Client: The target is a DUF982 domain-containing protein from Rhizobium, and the site is a mostly helical surface together with the N-terminal loop.

Target sequence: MKRQWWNDPVNVETCIFGRYVIVNSTESAAQYMFEEWRGDRSATAFQAVMQALFDAHDGKLPIDDARAAFMTAVENAGLRFAADKI

Starting nanobody: DVQLVESGGGLVQPGGSLRLSCAASGRPFDMYPMGWFRQAPGKEREFVVAINPLNKTYDAVSLEGRFTISRDNAKNTVYLQINSLRPEDTAVYYCASPADPLETRLPRESRYDYWGQGTLVTVSS

Computed backbone of the complex, before any changes:
Amino acid sequence: MKRQWWNDPVNVETCIFGRYVIVNSTESAAQYMFEEWRGDRSATAFQAVMQALFDAHDGKLPIDDARAAFMTAVENAGLRFAADKI
Amino acid sequence: DVQLVESGGGLVQPGGSLRLSCAASGRPFDMYPMGWFRQAPGKEREFVVAINPLNKTYDAVSLEGRFTISRDNAKNTVYLQINSLRPEDTAVYYCASPADPLETRLPRESRYDYWGQGTLVTVSS
């Protein structure tokens, strides 16, 4: 399996408060969605980001657009990025 | 390790129905696509049906919708419902799954990394 690395990794809150993980590829984003996402997997938000990740994996969507869809879904779910510059 | 175990095969009459089960273990079940293949005596293994993590299904067109896949994530089990059974459906049926959770070429046998041992379905003539 060939990974689609992100130029700009994100540090994302897990389902455990105060814990963060690095998401740095289309594949690690998919893993995050299944392991850390606590919302309903039938919900439109989950389905939309997973479809974007599938499309990027298949070369049908630019990697940066899949990353943006992932960040939007995480933000809308109330999960945080580690936004500190240090 | 990933294990897939099929069950539910047997002898059935033409026109009947049968439900096969595939119990999965060894990794997060709902993260991966699941597929059913079959191999009749003397023939190449062929694609029957698959389901992806978003519950989108993929069917072999030649089977005319007689085969339906479903999954029960709580039981880590995928099912194959076979309706209107015909003698040409006699085969060993295999459950299979890719290692890649983002795999989309689900009719392609070469994309599947884990395979069950198979369950025999015999349709009497």
């Amino acid at each position: 399996m060939k990974r689609q690395w992100w130029n700009d990794p994100v540090n994302v809150e897990t389902c455990i408060f105060g814990r963060y993980v690095i998401v740095n590829s289309t594949e690690s984003a998919a893993q995050y969605m299944f392991e850390e996402w606590r919302g309903d997997r039938s919900a439109t938000a989950f389905q939309a980001v997973m479809q974007a990740l599938f499309d990027a994996h298949d070369g049908k969507l630019p990697i940066d657009d899949a990353r943006a869809a992932f960040m939007t879904a995480v933000e809308n779910a109330g999960l945080r990025f580690a936004a500190d510059k240090i | 390790d990933v294990q897939l175990v099929e069950s539910g095969g047997g002898l059935v009459q033409p026109g009947g129905s049968l439900r096969l089960s595939c119990a999965a273990s060894g990794r997060p079940f709902d993260m991966y696509p699941m597929g059913w293949f079959r191999q009749a005596p003397g023939k190449e293994r062929e694609f029957v049906v698959a389901i992806n993590p978003l519950n989108k299904t993929y069917d072999a067109v030649s089977l005319e919708g007689r085969f339906t896949i479903s999954r029960d994530n709580a039981k880590n089990t995928v099912y194959l419902q076979i309706n209107s059974l015909r003698p040409e459906d006699t085969a060993v049926y295999y459950c299979a799954s890719p290692a890649d959770p983002l795999e989309t070429r689900l009719p392609r046998e070469s994309r599947y990394d884990y395979w069950g041992q198979g369950t025999l379905v015999t349709v009497s003539s």

How do they meet?

Consultant: The binder's three CDR loops gather around a hydrophobic patch that includes target F34, M50 and F54, with polar residues at its rim. Every structure and outcome here comes from computational prediction, not measurement.

Client: The first step is L102I in CDR3, where the leucine rests against target T26, E27, A30, F54 and H57. What happens?

Consultant: It ranks far worse, with no reliable placement on the target. Isoleucine is just as hydrophobic but branches nearer the backbone, so shape probably matters here.

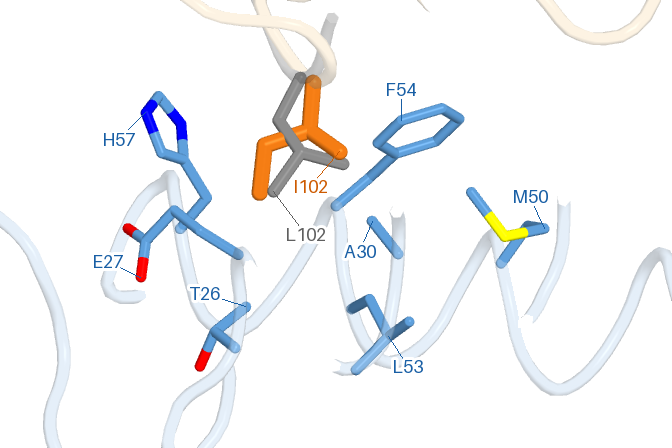
L102I near target T26, A30, F54 and H57, with the old side chain gray, the new one orange and target residues blue. Only one of the repeated predictions is pictured each time, with dashes for its possible hydrogen bonds; the text goes by what most predictions agree on, which may be fewer bonds.

Client: What about M31T/T104Y? In CDR1, M31 touches target Q31 and F34; in CDR3, T104 touches target F54 and hydrogen-bonds to D58.

Consultant: The pair ranks far worse. No dependable complex emerges, and this step cannot separate the two changes.

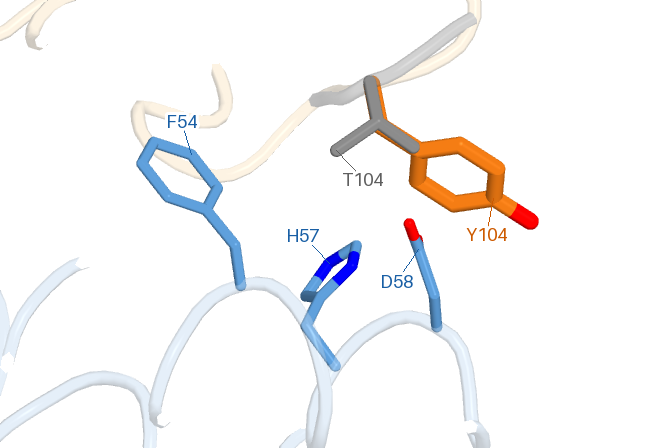
T104Y, overlaid on the earlier pose, beside target F54, H57 and D58.

Client: And L54R, in CDR2? That leucine lies against target Q47, M50 and F54.

Consultant: Far worse in rank, and the binder's position is uncertain. A charged side chain likely suits this greasy surface poorly.

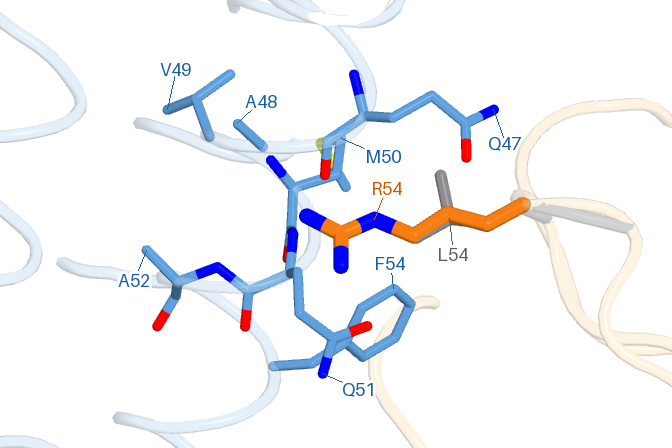
L54R, overlaid on the earlier pose, near target Q47, M50 and F54.

Client: How does M31T fare alone, replacing the methionine on target Q31 and F34?

Consultant: It ranks far worse even without the tyrosine, and has no clear pose. Threonine may be too short and polar to cover the target's aromatic ring.

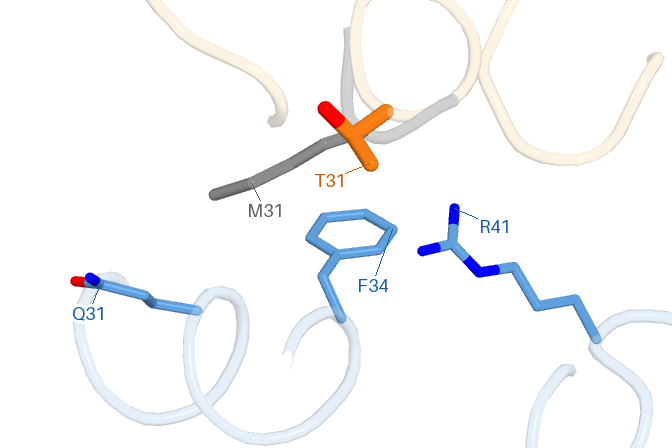
M31T beside target Q31, F34 and R41.

Client: Next is N52Y/L54D, both in CDR2. N52 only grazes target F54, while L54 meets target Q47, M50 and F54.

Consultant: This ranks far worse, without a convincing arrangement. Burying aspartate's charge could be costly, though either change might be responsible.

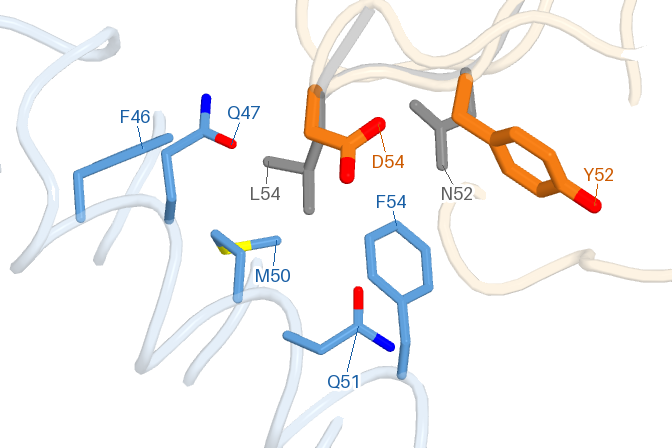
N52Y/L54D, overlaid on the earlier pose, near target Q47, M50 and F54.

Client: What does L102S do where the leucine nestles among target T26, E27, A30, F54 and H57?

Consultant: Serine ranks far worse and leaves the docking unresolved. A small polar group presumably cannot replace the nonpolar surface that leucine buries.

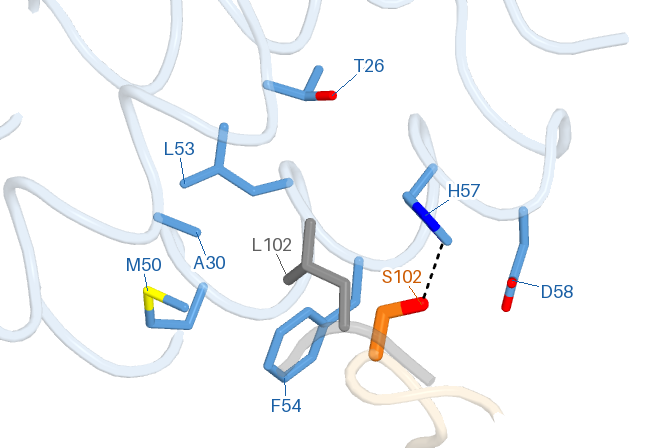
L102S among target T26, A30, F54 and H57.

Client: And N52Y by itself, at that glancing contact with target F54?

Consultant: It ranks far worse, with no trustworthy pose. The slight original contact doesn't explain this; tyrosine might crowd the interface or distort CDR2.

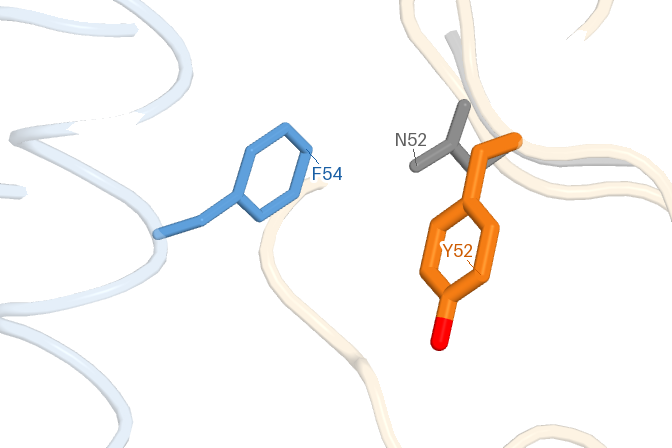
N52Y, overlaid on the earlier pose, beside target F54.

Client: M31I puts another hydrophobic residue where methionine meets target Q31 and F34. How does it compare?

Consultant: It ranks far worse and cannot be placed reliably. Hydrophobicity alone seems insufficient, and methionine's reach or flexibility may count.

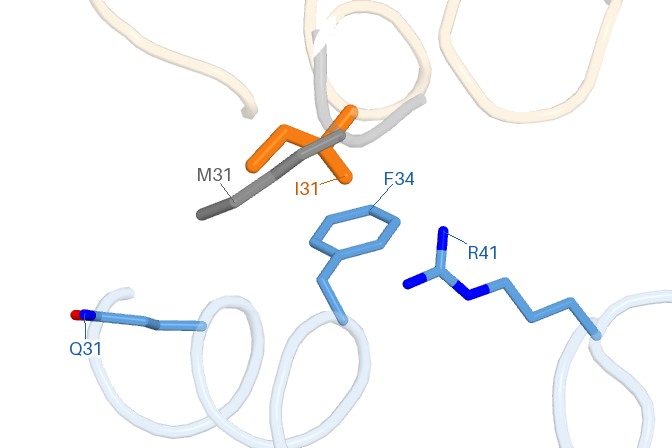
M31I near target Q31, F34 and R41.

Client: Then M31L/L54I, changing the residue on target Q31 and F34 and the one on target Q47, M50 and F54?

Consultant: Together they rank worse, again with uncertain geometry. Both changes are conservative, suggesting that at least one position is sensitive to shape.

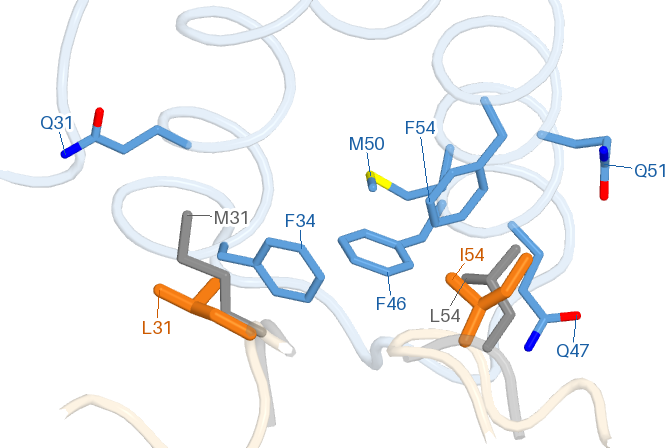
M31L/L54I beside target Q31, F34, M50 and F54.

Client: L102F brings a ring to the leucine's spot against target T26, E27, A30, F54 and H57. The result?

Consultant: It ranks far worse, with no settled pose, perhaps because the ring is too bulky. The starting nanobody remains the best design so far.

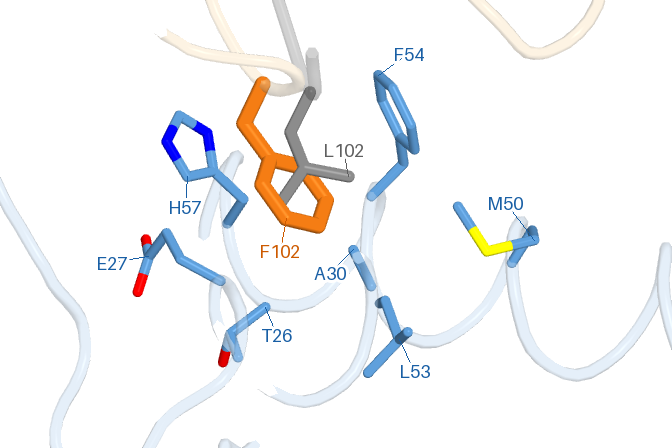
L102F among target T26, A30, F54 and H57.

Client: What of P28K/T104S? P28 in CDR1 has no lasting target contact; T104 touches target F54 and D58, hydrogen-bonding to the latter.

Consultant: That ranks better, and both changes carry forward. K28 makes no steady contact either, and S104 keeps the hydrogen bond without threonine's packing. Binder L102 gains contact with target L53 and a backbone hydrogen bond to target H57. Serine may let CDR3 settle differently, but lysine could contribute indirectly.

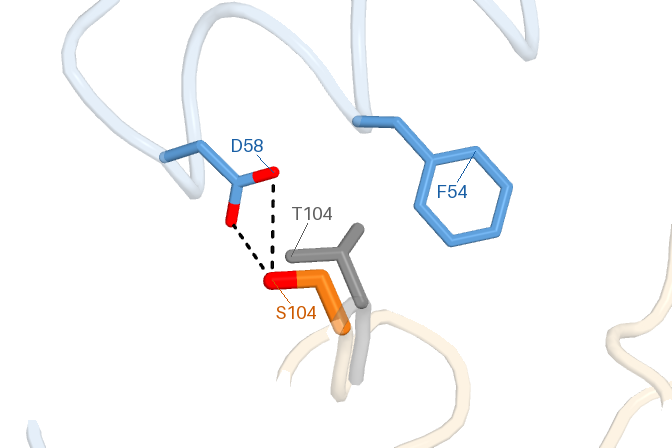
T104S beside target F54 and D58.

Client: On that background, how is L102F? The leucine now touches target T26, A30, L53, F54 and H57, with that backbone bond.

Consultant: It ranks worse. The ring meets target E27, A30, F54 and H57, and binder P101 reaches target M1, but the hydrogen bonds to target H57 and D58 disappear. The extra bulk probably displaces the loop.

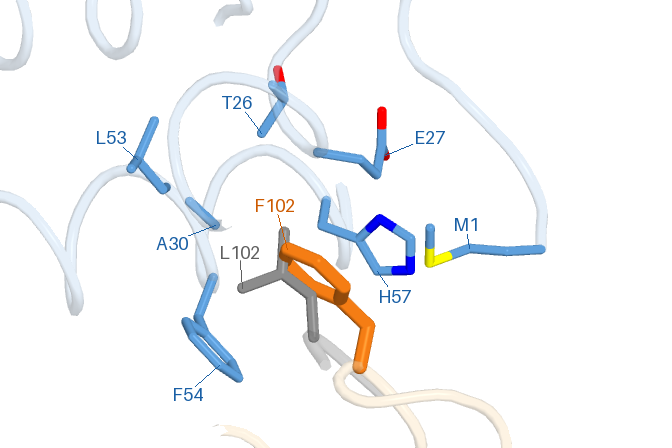
L102F near target E27, A30, F54 and H57.

Client: And L102I, starting from those same leucine contacts?

Consultant: Far worse than the best design so far, with no credible pose. Isoleucine loses on both backgrounds, strengthening the case for leucine's shape.

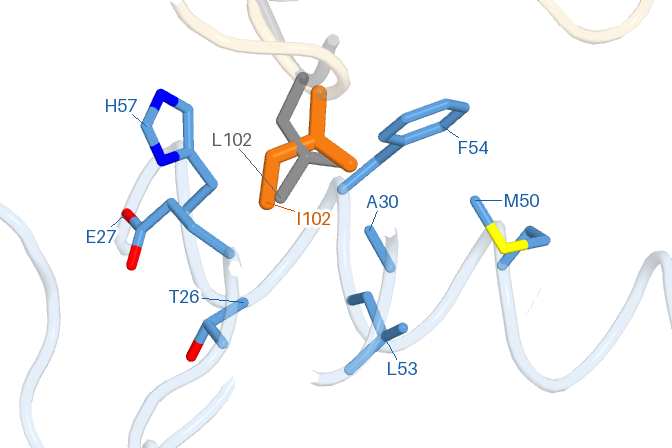
L102I among target T26, A30, L53 and H57.

Client: Next comes D100S/S104W in CDR3. D100 touches target M1 and hydrogen-bonds to H57; S104 hydrogen-bonds to target D58.

Consultant: The combination ranks worse. S100 only brushes target E27 and H57, W104 lies on target M50 and F54, and binder R105 forms a salt bridge with target D58. However, binder P53 and L54 lose target F54, and L102 loses its backbone bond. Tryptophan may be displacing existing contacts, though its effect isn't isolated.

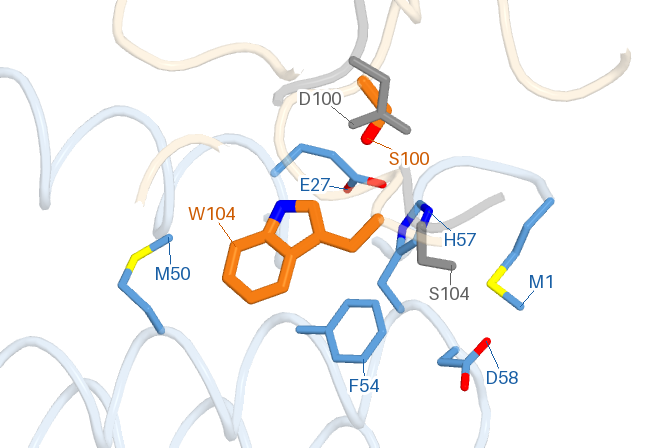
D100S/S104W near target E27, M50, F54, H57 and D58.

Client: What about D100M, replacing the aspartate at target M1 and H57?

Consultant: Methionine ranks worse, and its placement is unclear. It may give up the hydrogen bond without compensating packing.

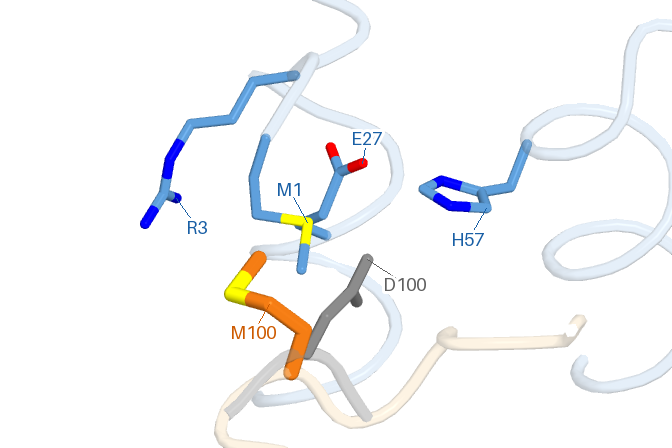
D100M near target M1, R3, E27 and H57.

Client: P101L changes a CDR3 proline that hardly reaches target F54. How does it do?

Consultant: It ranks better and is kept. L101 sits against target A30 and Q31, although binder P53 loses target F54. Leucine likely covers helix surface that proline could not reach.

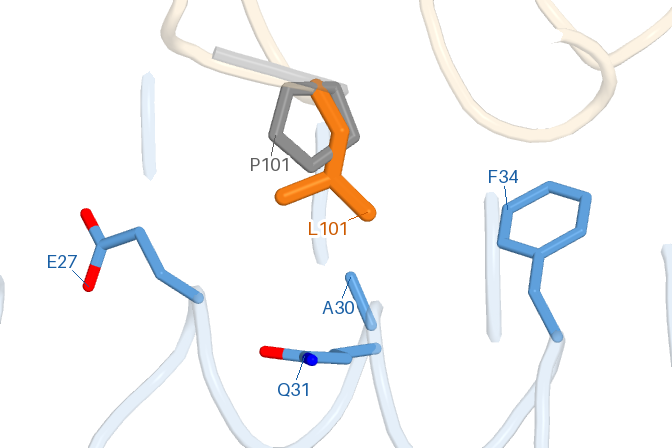
P101L beside target E27, A30, Q31 and F34.

Client: Then L101G, removing the side chain on target A30 and Q31?

Consultant: Glycine ranks far worse, without a dependable pose. That suggests the earlier gain needs leucine's packing, beyond simply freeing the backbone from proline.

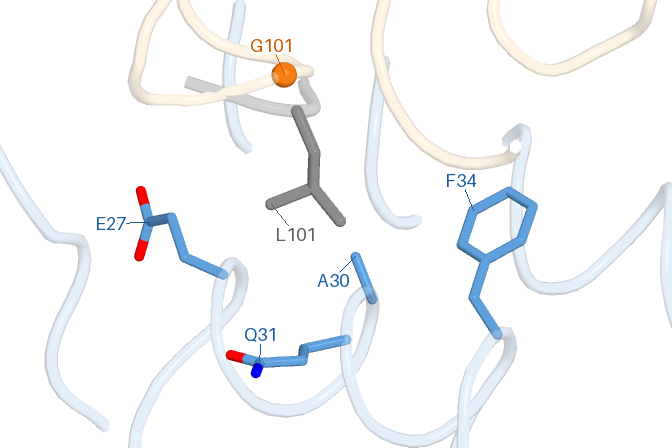
L101G, overlaid on the earlier pose, near target A30, Q31 and F34.

Client: And L54F? In the best design so far, this leucine touches target F46, M50 and F54.

Consultant: It ranks far worse. Phenylalanine keeps those partners and adds target F34, so the contacts don't explain the drop. The larger ring may fit with strain.

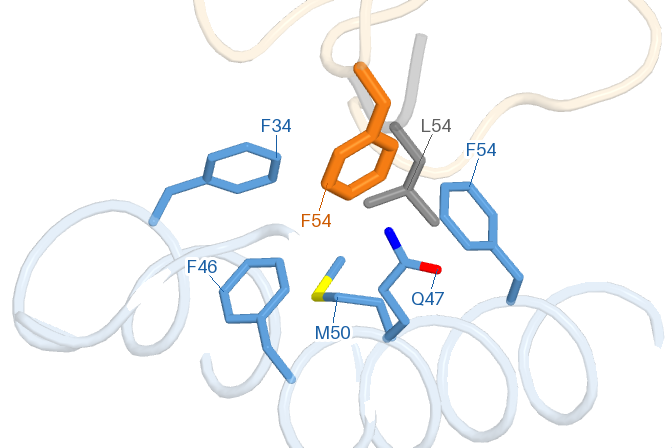
L54F among target F34, F46, M50 and F54.

Client: How about D100L? The aspartate currently touches target M1 and H57, hydrogen-bonding to the histidine.

Consultant: This ranks better and carries forward. L100 lies against target K2, R3 and E27. The backbones of binder L101 and L102 now hydrogen-bond to target E27, and binder Y32 to target Q31. Removing a negative charge may let the loop approach E27. Yet methionine and serine also removed it, in variants that ranked worse, so leucine's shape or the newly present L101 may matter too.

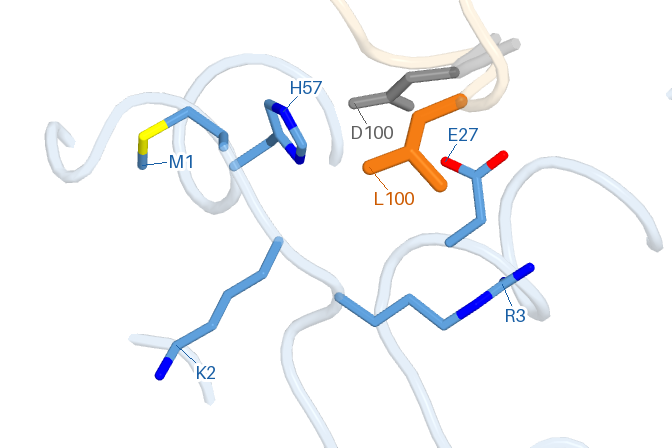
D100L near target K2, R3, E27 and H57.

Client: Which design is best overall?

Consultant: The one carrying P28K/D100L/P101L/T104S. It ranks far better than the start, with a moderately confident predicted interface.

Its sequence: DVQLVESGGGLVQPGGSLRLSCAASGRKFDMYPMGWFRQAPGKEREFVVAINPLNKTYDAVSLEGRFTISRDNAKNTVYLQINSLRPEDTAVYYCASPALLLESRLPRESRYDYWGQGTLVTVSS

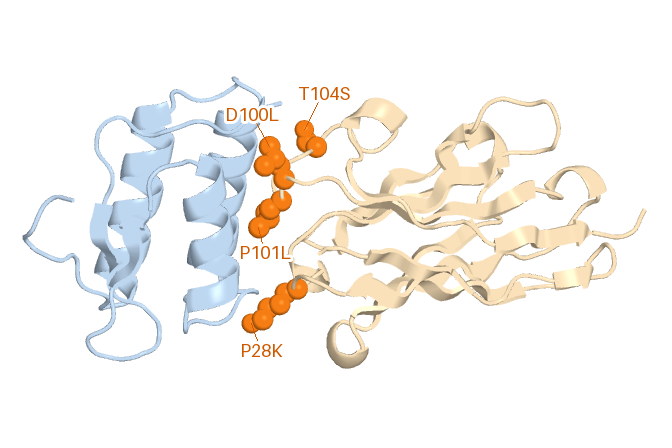
The whole final complex, target pale blue and binder pale orange, with side chains that differ from the start as orange spheres.

Client: So what does this target want from a binder?

Consultant: The predictions favor a run of leucines in CDR3: L100 against target K2, R3 and E27, L101 over target A30, Q31 and F34, and L102 among target T26, A30, L53, F54 and H57. Hydrogen bonds frame them, from the CDR3 backbone to target E27, from Y32 to target Q31, and from a small S104 to target D58. They also favor flexible M31 on target F34 and E35, P53 beside target F34, and L54 on target M50 and F54.

On the binder, they disfavor beta-branched residues at 31 and 102, aromatic rings at 52, 54 and 102, charge at 54, and very small side chains at 101 or 102. Matching the shape of this surface appears to matter more than adding hydrophobic bulk.